The starting design is a 75-residue, three-helix minibinder against a DNA-binding protein from Chloroflexota, or possibly one domain of that protein.

Target: MARKTKLMVRVEEQHQRPLEKLLPEMVNEMGLSATADELGLSKATLGYWLLKLGINVRRVALAPGETLEVKRIS

Starting design: SEILRIIDRFENNLARFAESVAKEDPDAAASDIRRVMKIYANRFFASEELRGYRPGMLKKIDAMVARAEARRAAQ

The predicted pose of the binder on its target:
Amino acid sequence: MARKTKLMVRVEEQHQRPLEKLLPEMVNEMGLSATADELGLSKATLGYWLLKLGINVRRVALAPGETLEVKRIS
Amino acid sequence: SEILRIIDRFENNLARFAESVAKEDPDAAASDIRRVMKIYANRFFASEELRGYRPGMLKKIDAMVARAEARRAAQ
Repeated sequence: MARKTKLMVRVEEQHQRPLEKLLPEMVNEMGLSATADELGLSKATLGYWLLKLGINVRRVALAPGETLEVKRIS
Repeated sequence: SEILRIIDRFENNLARFAESVAKEDPDAAASDIRRVMKIYANRFFASEELRGYRPGMLKKIDAMVARAEARRAAQ
């Protein structure tokens, strides 16, 4: 089980939900960029949390001026 | 060459990623940041066209993480 950082725990406390449930729901509803903004995080930190926690991220690309993105393969 | 420009852009984004995560989440372990960056690199360099550049980038990731750690420690 991945060890959560103090920042991760603080966000869980603010939302009264585990990140493992909170993050996929928010990303599914509003996307990566809006989720990062709502949580007060950069896209980089959010992407790191998703992968650290094993939340399904199949495809991510980095580009100048862009952040990591989560893609679904359907 | 377009391939080299794409790779250079990806490298810069990875370096920025390492710096951002290390700064913004001080408890993020270097080993975890490195692991995530290698996942991104493995996916980015999966195509036949880019695959040959993957080993070099994986080596550069270690340096990027070390630099981000040094900067975090100096603050």

The binder's first two helices and their connecting loop gather around target Tyr48, touching it through Phe17, Val21, Ala28, Asp32 and Val36. Binder Glu24, Asp25 and Asp27 add hydrogen bonds, while Phe10, Asn13 and Tyr40 meet a hydrophobic patch comprising target Leu51, Val60, Leu62 and Leu68. All structures and outcomes here are computed, with nothing measured in a lab.

## Mutant 1: R9K, D25L

Binder Arg9 has no steady target contact; Asp25 hydrogen-bonds to target Thr5 and Trp49. Per the model, the pair probably impairs recognition. Leu25 rests against target Leu7, Thr45 and Tyr48, which may not repay the lost hydrogen bonds.

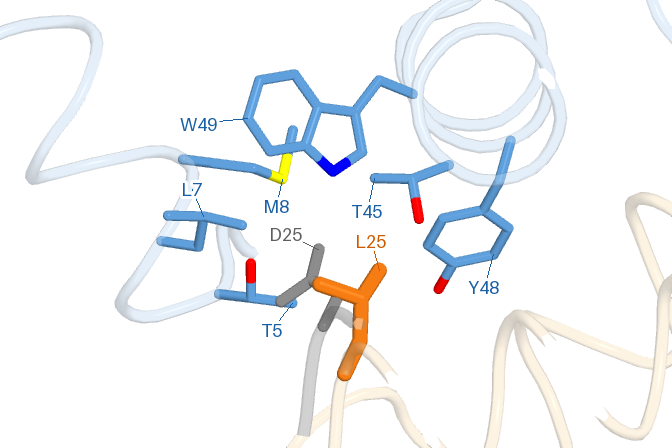
D25L (old side chain gray, new orange) is shown with target Thr5, Leu7, Tyr48 and Trp49 (blue). Each close-up shows one of several predicted models, with close polar atoms joined by dashes; the text counts only contacts that most of the models share.

## Mutant 2: L14F, E24T, D32M

Binder Leu14 grazes target Leu62, Glu24 hydrogen-bonds to target Ser42 and Thr45, and Asp32 forms a salt bridge with target Lys52. According to the prediction, this mutant binds far worse than the start. It has no reliable placement, so blaming lost polar contacts is only an inference.

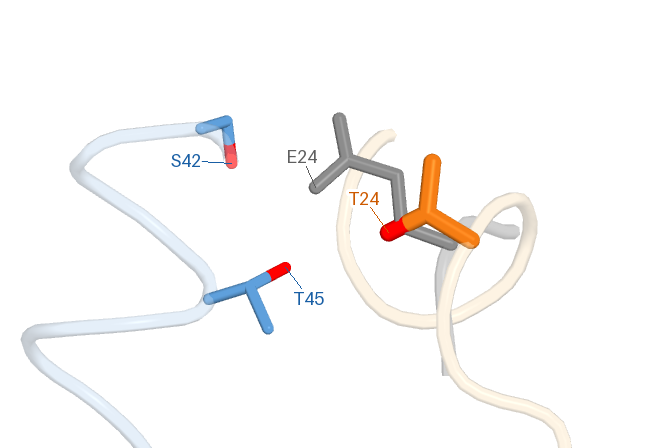
E24T is overlaid on the earlier pose beside target Ser42 and Thr45.

## Mutant 3: R9M, D25W, R43V

Binder Arg9 lies off the interface, Asp25 bonds to target Thr5 and Trp49, and Arg43 brushes target Val60. As modelled, the mutant may well bind far less tightly than the start. No clear arrangement emerges; tryptophan could be too bulky for aspartate's site.

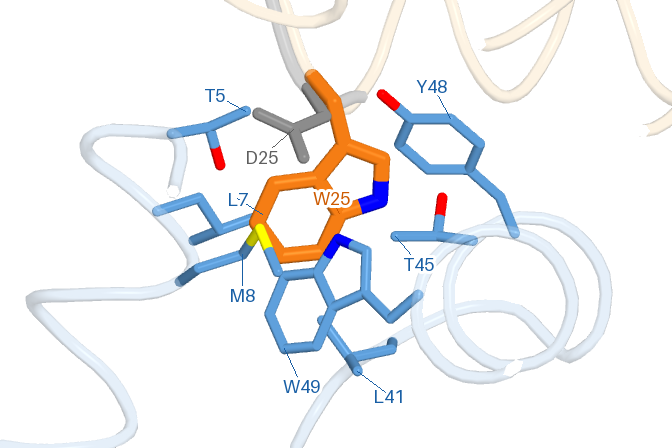
D25W is overlaid on the earlier pose near target Thr5, Leu7 and Trp49.

## Mutant 4: L14E, E24K, R35Q

Binder Glu24 bonds to target Ser42 and Thr45, Leu14 grazes target Leu62, and Arg35 skims target Leu51 and Lys52. Per the model, these replacements probably impair recognition severely. The binder shifts, Glu14 and Gln35 make no steady contact, and Lys24 hardly reaches the target. Lysine's inability to accept hydrogen bonds from the two hydroxyls may contribute.

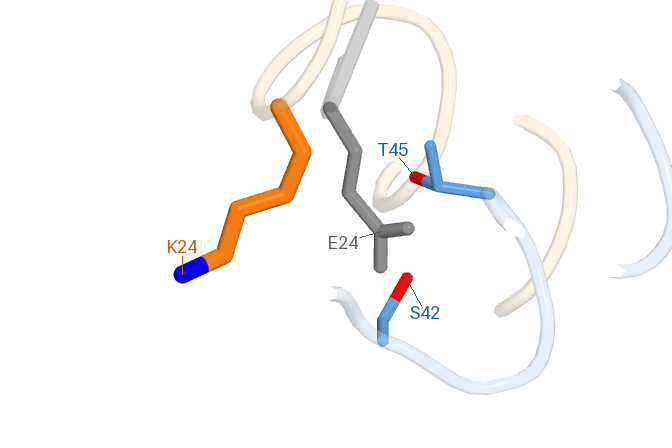
E24K is shown with target Ser42 and Thr45.

## Mutant 5: N13G, Y40L

Binder Asn13 lies against target Leu62, and Tyr40 against target Leu51, Val60 and Leu68. According to the prediction, this mutant binds better than the start, and both replacements are carried forward. Leu40 keeps all three partners, while Gly13 makes only glancing contact. The binder shifts, bringing its Phe10, Arg16 and Phe17 onto target Leu68, Ala63 and Leu62, respectively. Smaller side chains may let it settle better, though neither replacement can be credited alone.

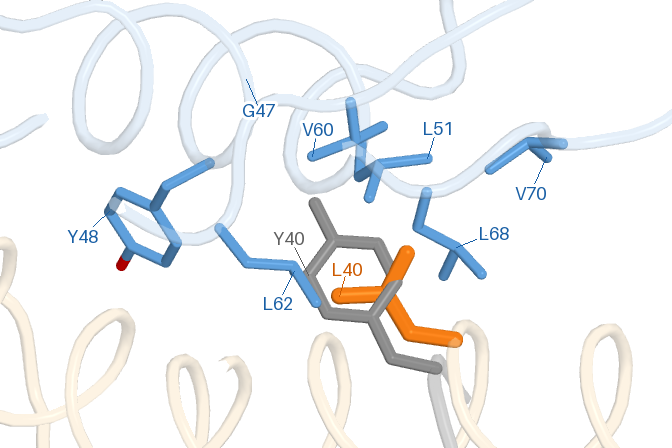
Y40L is shown with target Leu51, Val60, Leu62 and Leu68.

## Mutant 6: D27N, A28R

Binder Asp27 bonds to the backbone of target Lys6, and Ala28 touches target Tyr48. As modelled, the mutant may well bind much less tightly than the best design so far. Its placement is uncertain. Arginine might crowd the tyrosine, and a more positive loop might repel nearby target lysines.

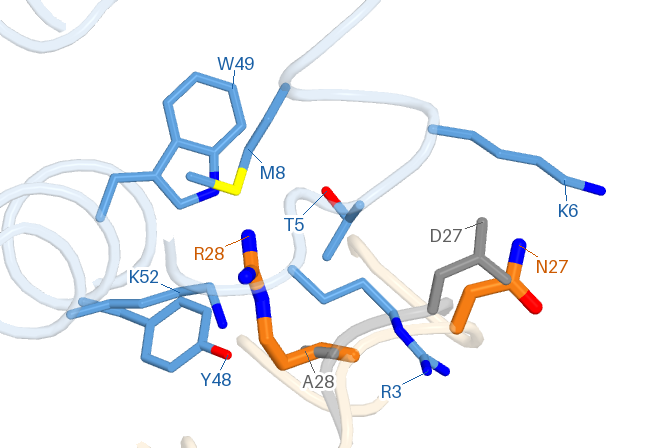
D27N and A28R are overlaid on the earlier pose near target Lys6, Tyr48 and Lys52.

## Mutant 7: S20A, E24Q, P55D

Binder Ser20 skims target Ala44 and Thr45, Glu24 bonds to target Ser42 and Thr45, and Pro55 is off the interface. Per the model, recognition probably stays about the same, and the replacements are not kept. Gln24 retains both bonds, adds others to the backbone of target Gly40 and Ser42, and touches target Leu41. Lost packing by binder Arg16 and rearranged packing by Leu40 may offset this.

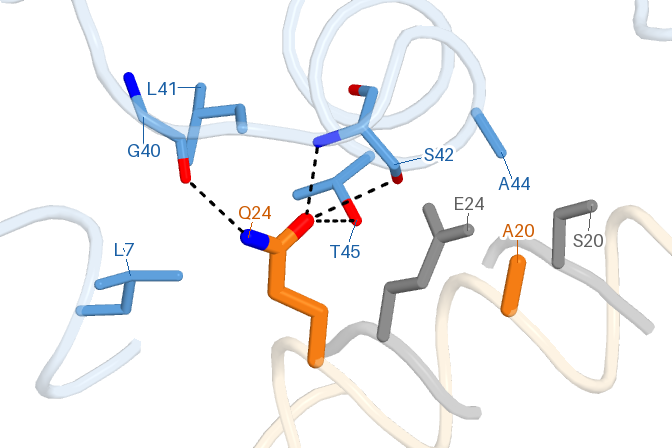
E24Q and S20A are shown with target Gly40, Ser42, Ala44 and Thr45.

## Mutant 8: E24Q, I61V

Binder Glu24 again starts bonded to target Ser42 and Thr45; Ile61, in helix 3, has no target partner. The mutant is predicted to bind much like the best design so far, which stands. Gln24 makes its extra backbone bonds and binder Ser20 bonds to target Ser42, but the binder shifts and sheds contacts with target Leu62 and Ala63, perhaps cancelling the gain.

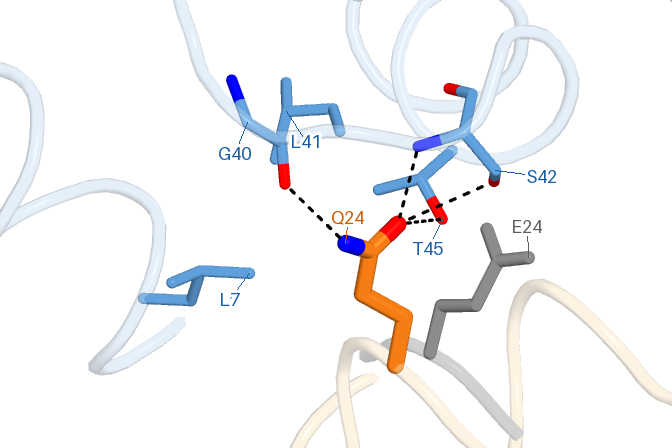
E24Q is shown with target Gly40, Leu41, Ser42 and Thr45.

## Mutant 9: E24Q, F45A, I61V

The previous pair is joined by a replacement at binder Phe45, a helix 2 residue without steady target contact. As modelled, this mutant may well bind as tightly as the best design so far, without displacing it. Ala45 stays off the interface. The Gln24 and Ser20 bonds recur, possibly balanced by reduced packing against target Val60, Leu62 and Ala63.

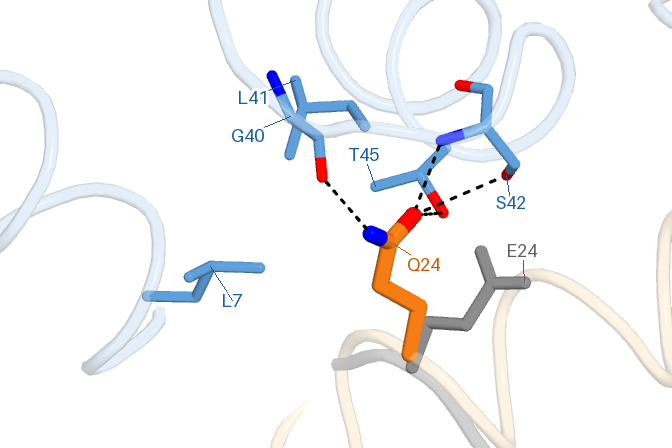
E24Q appears beside target Gly40, Ser42 and Thr45.

## Mutant 10: V21N, E24T

Binder Val21 sits against target Ala44 and Tyr48, and Glu24 bonds to target Ser42 and Thr45. Per the model, the pair probably harms recognition greatly. No dependable complex results. Asparagine may be too polar for valine's site, and threonine too short to reach glutamate's partners.

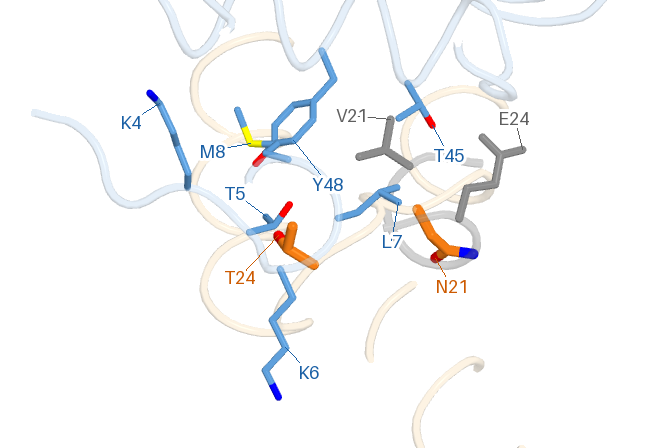
V21N and E24T are overlaid on the earlier pose near target Leu7, Thr45 and Tyr48.

## Mutant 11: V21N, D27A

Binder Val21 meets target Ala44 and Tyr48, while Asp27 holds target Thr5 and Lys6. According to the prediction, this mutant binds far worse than the best design so far. Its position is again unresolved, which casts suspicion on V21N, although that replacement is never tried alone.

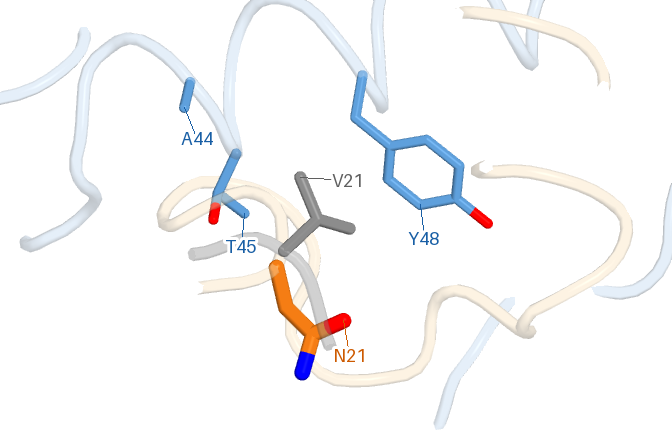
V21N is overlaid on the earlier pose beside target Ala44, Thr45 and Tyr48.

## Mutant 12: E24Q, A29S, L58H

Binder Glu24 bonds to target Ser42 and Thr45, Ala29 grazes target Tyr48, and Leu58 is off the interface. As modelled, the mutant may well match the best design so far, which is retained. Ser29 still only grazes the tyrosine. The Gln24 and Ser20 bonds return, perhaps offset by lost contacts with target Tyr48, Leu62 and Leu68.

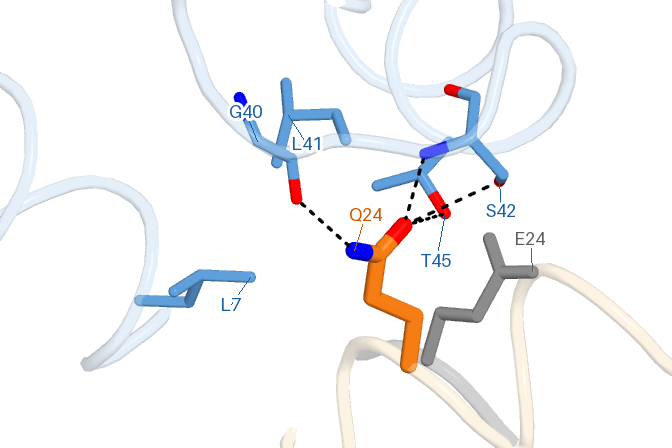
E24Q is drawn with target Leu41, Ser42 and Thr45.

## Mutant 13: E24Q, D32S, A68L

Binder Glu24 has its usual two partners, Asp32 touches target Tyr48 and pairs with target Lys52, and Ala68 has no target partner. Per the model, these replacements probably enhance recognition, and all three are carried forward. Ser32 trades the salt bridge for hydrogen bonds to both target residues. The Gln24 and Ser20 bonds reappear, while binder Asp27 loses its bond to the target backbone. Since earlier E24Q mutants are neutral, D32S is a plausible contributor, but an indirect effect of A68L in helix 3 cannot be excluded.

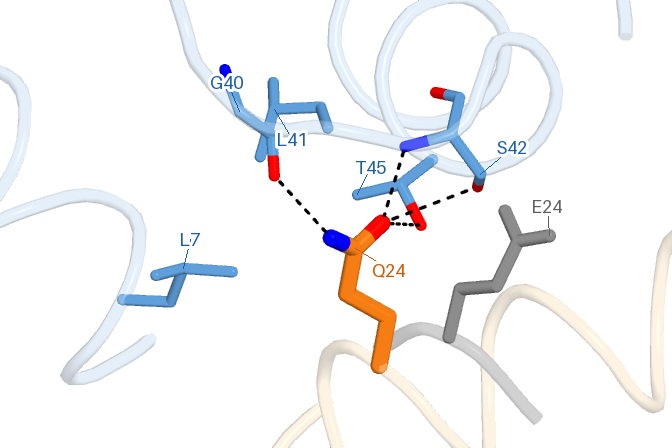
E24Q is shown among target Gly40, Leu41, Ser42 and Thr45.

## Mutant 14: D27Q, L40Q, R43Y

Binder Asp27 lies against target Thr5 and Lys6; Leu40 contacts target Leu51, which Arg43 also brushes. This mutant is predicted to bind far worse than the best design so far. It cannot be placed reliably, and polar glutamine at a hydrophobic contact is one possible cause.

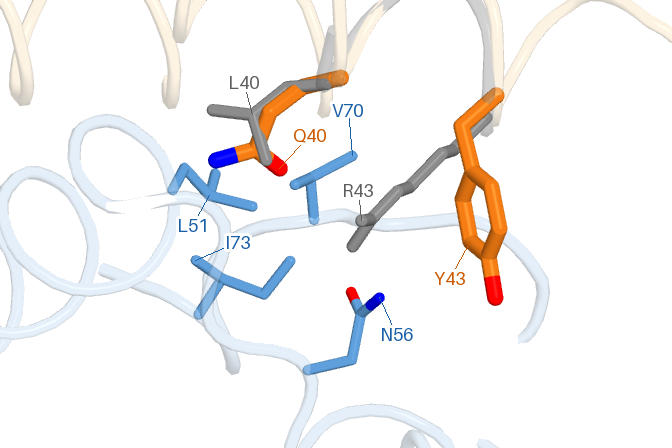
L40Q and R43Y are overlaid on the earlier pose near target Leu51, Asn56 and Val70.

## Mutant 15: I6D, F17P, Q24T

Binder Ile6 has no steady target contact, Phe17 covers target Ala44 and Tyr48, and Gln24 bonds to target Gly40, Ser42 and Thr45. As modelled, the mutant may well bind far more weakly than the best design so far. No trustworthy pose emerges. Proline probably disturbs helix 1, and threonine lacks glutamine's reach.

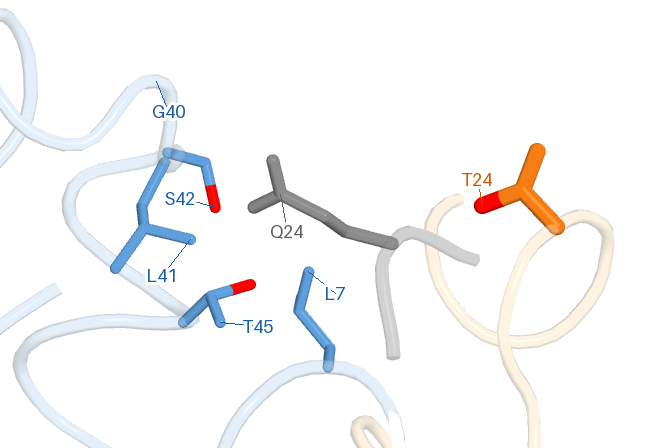
Q24T is overlaid on the earlier pose beside target Gly40, Ser42 and Thr45.

## Mutant 16: I6M, R43Q

Binder Ile6 is off the interface, and Arg43 only skims target Leu51. Per the model, the pair probably impairs recognition sharply. The binder has no well-defined placement, a result these sparse contacts do not explain.

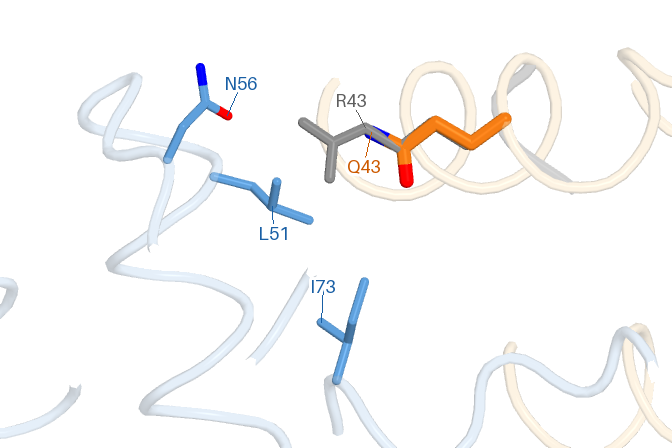
R43Q is overlaid on the earlier pose near target Leu51, Asn56 and Ile73.

## Mutant 17: F10L, F17Q, R43L

Binder Phe10 now lacks steady target contact, Phe17 covers target Ala44 and Tyr48, and Arg43 brushes target Leu51. According to the prediction, this mutant binds much worse than the best design so far. Gln17 keeps only the alanine contact. The binder shifts, its Ser32 losing the bond to target Tyr48 and its Phe44 leaving target Leu68. Poorer coverage of the tyrosine is a likely factor.

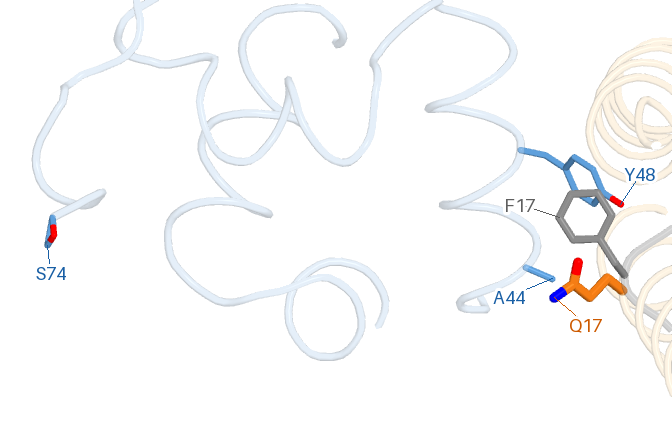
F17Q is shown with target Ala44 and Tyr48.

## Mutant 18: I6N, F44Y

Binder Ile6 has no target partner, while Phe44 rests on target Leu68. As modelled, the mutant may well bind far less tightly than the best design so far. Its docking is unclear. The added hydroxyl may suit the leucine poorly, or losing isoleucine may unsettle the binder's fold.

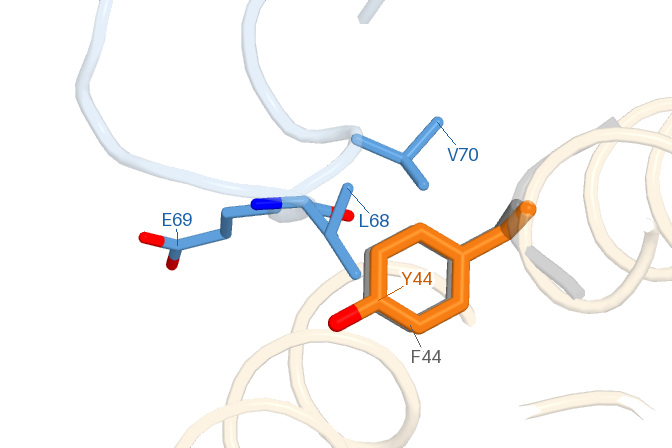
F44Y is overlaid on the earlier pose beside target Leu68, Glu69 and Val70.

## Mutant 19: F10V, F17Y, Q24H

Binder Phe10 is off the interface, Phe17 meets target Ala44 and Tyr48, and Gln24 bonds to target Gly40, Ser42 and Thr45. Per the model, these replacements probably weaken recognition greatly. No convincing complex appears. Histidine may not reproduce glutamine's bonds, and tyrosine's hydroxyl may fit badly.

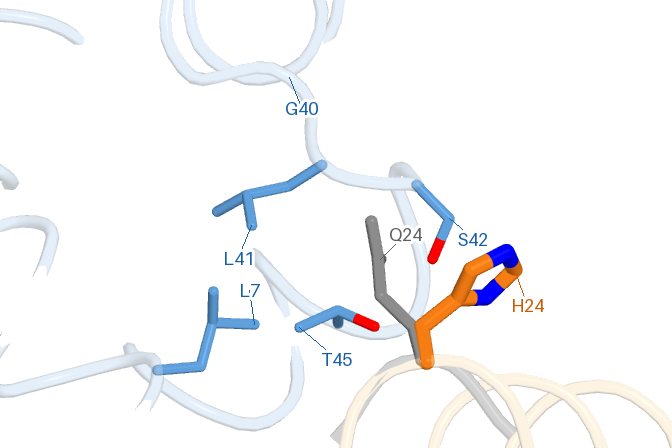
Q24H is overlaid on the earlier pose near target Gly40, Ser42 and Thr45.

## What the predictions favor

The best design overall is mutant 13, which carries N13G, E24Q, D32S, Y40L and A68L and is predicted to bind better than the start, with a confidently modelled interface.

Final design: SEILRIIDRFENGLARFAESVAKQDPDAAASSIRRVMKILANRFFASEELRGYRPGMLKKIDAMVARLEARRAAQ

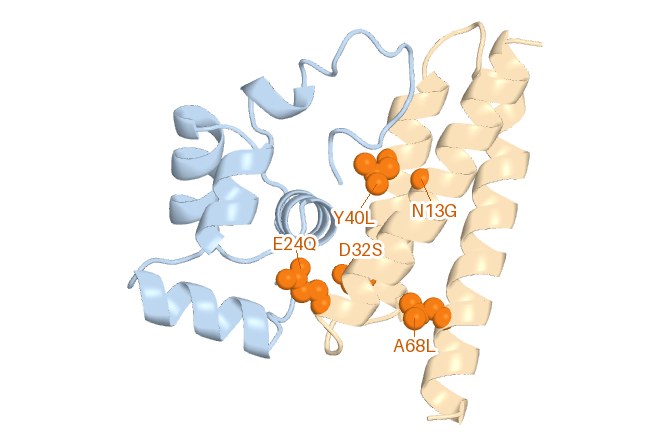
The final complex shows the target in pale blue, the binder in pale orange and the changed side chains as orange spheres.

The predictions favor a hydrophobic enclosure for target Tyr48, built from binder Phe17, Val21, Ile33, Val36 and a small Ala28. At its edge, binder Ser32 hydrogen-bonds to target Tyr48 and Lys52. Further along helix 2, nonpolar Leu40 and Phe44 meet target Leu51 and Leu68.

Around this core they favor polar side chains of suitable reach. Binder position 24 takes glutamate or glutamine to engage target Ser42 and Thr45, although glutamine's extra bonds do not reliably improve predicted binding. Binder Ser20 also bonds to target Ser42, Asp25 bonds to target Thr5 and Trp49, and Asp27 lies against target Thr5 and Lys6.

Because every mutant combines replacements, warnings about single positions are inferences. The predictions disfavor polar residues at binder positions 17, 21 and 40, proline at 17, tyrosine at 44, threonine, lysine or histidine at 24, large hydrophobic residues at 25, and arginine at 28. They also favor keeping binder Asp27, Ile6 and Arg43: the last two hardly meet the target, yet every mutant replacing any of the three is predicted to bind far worse.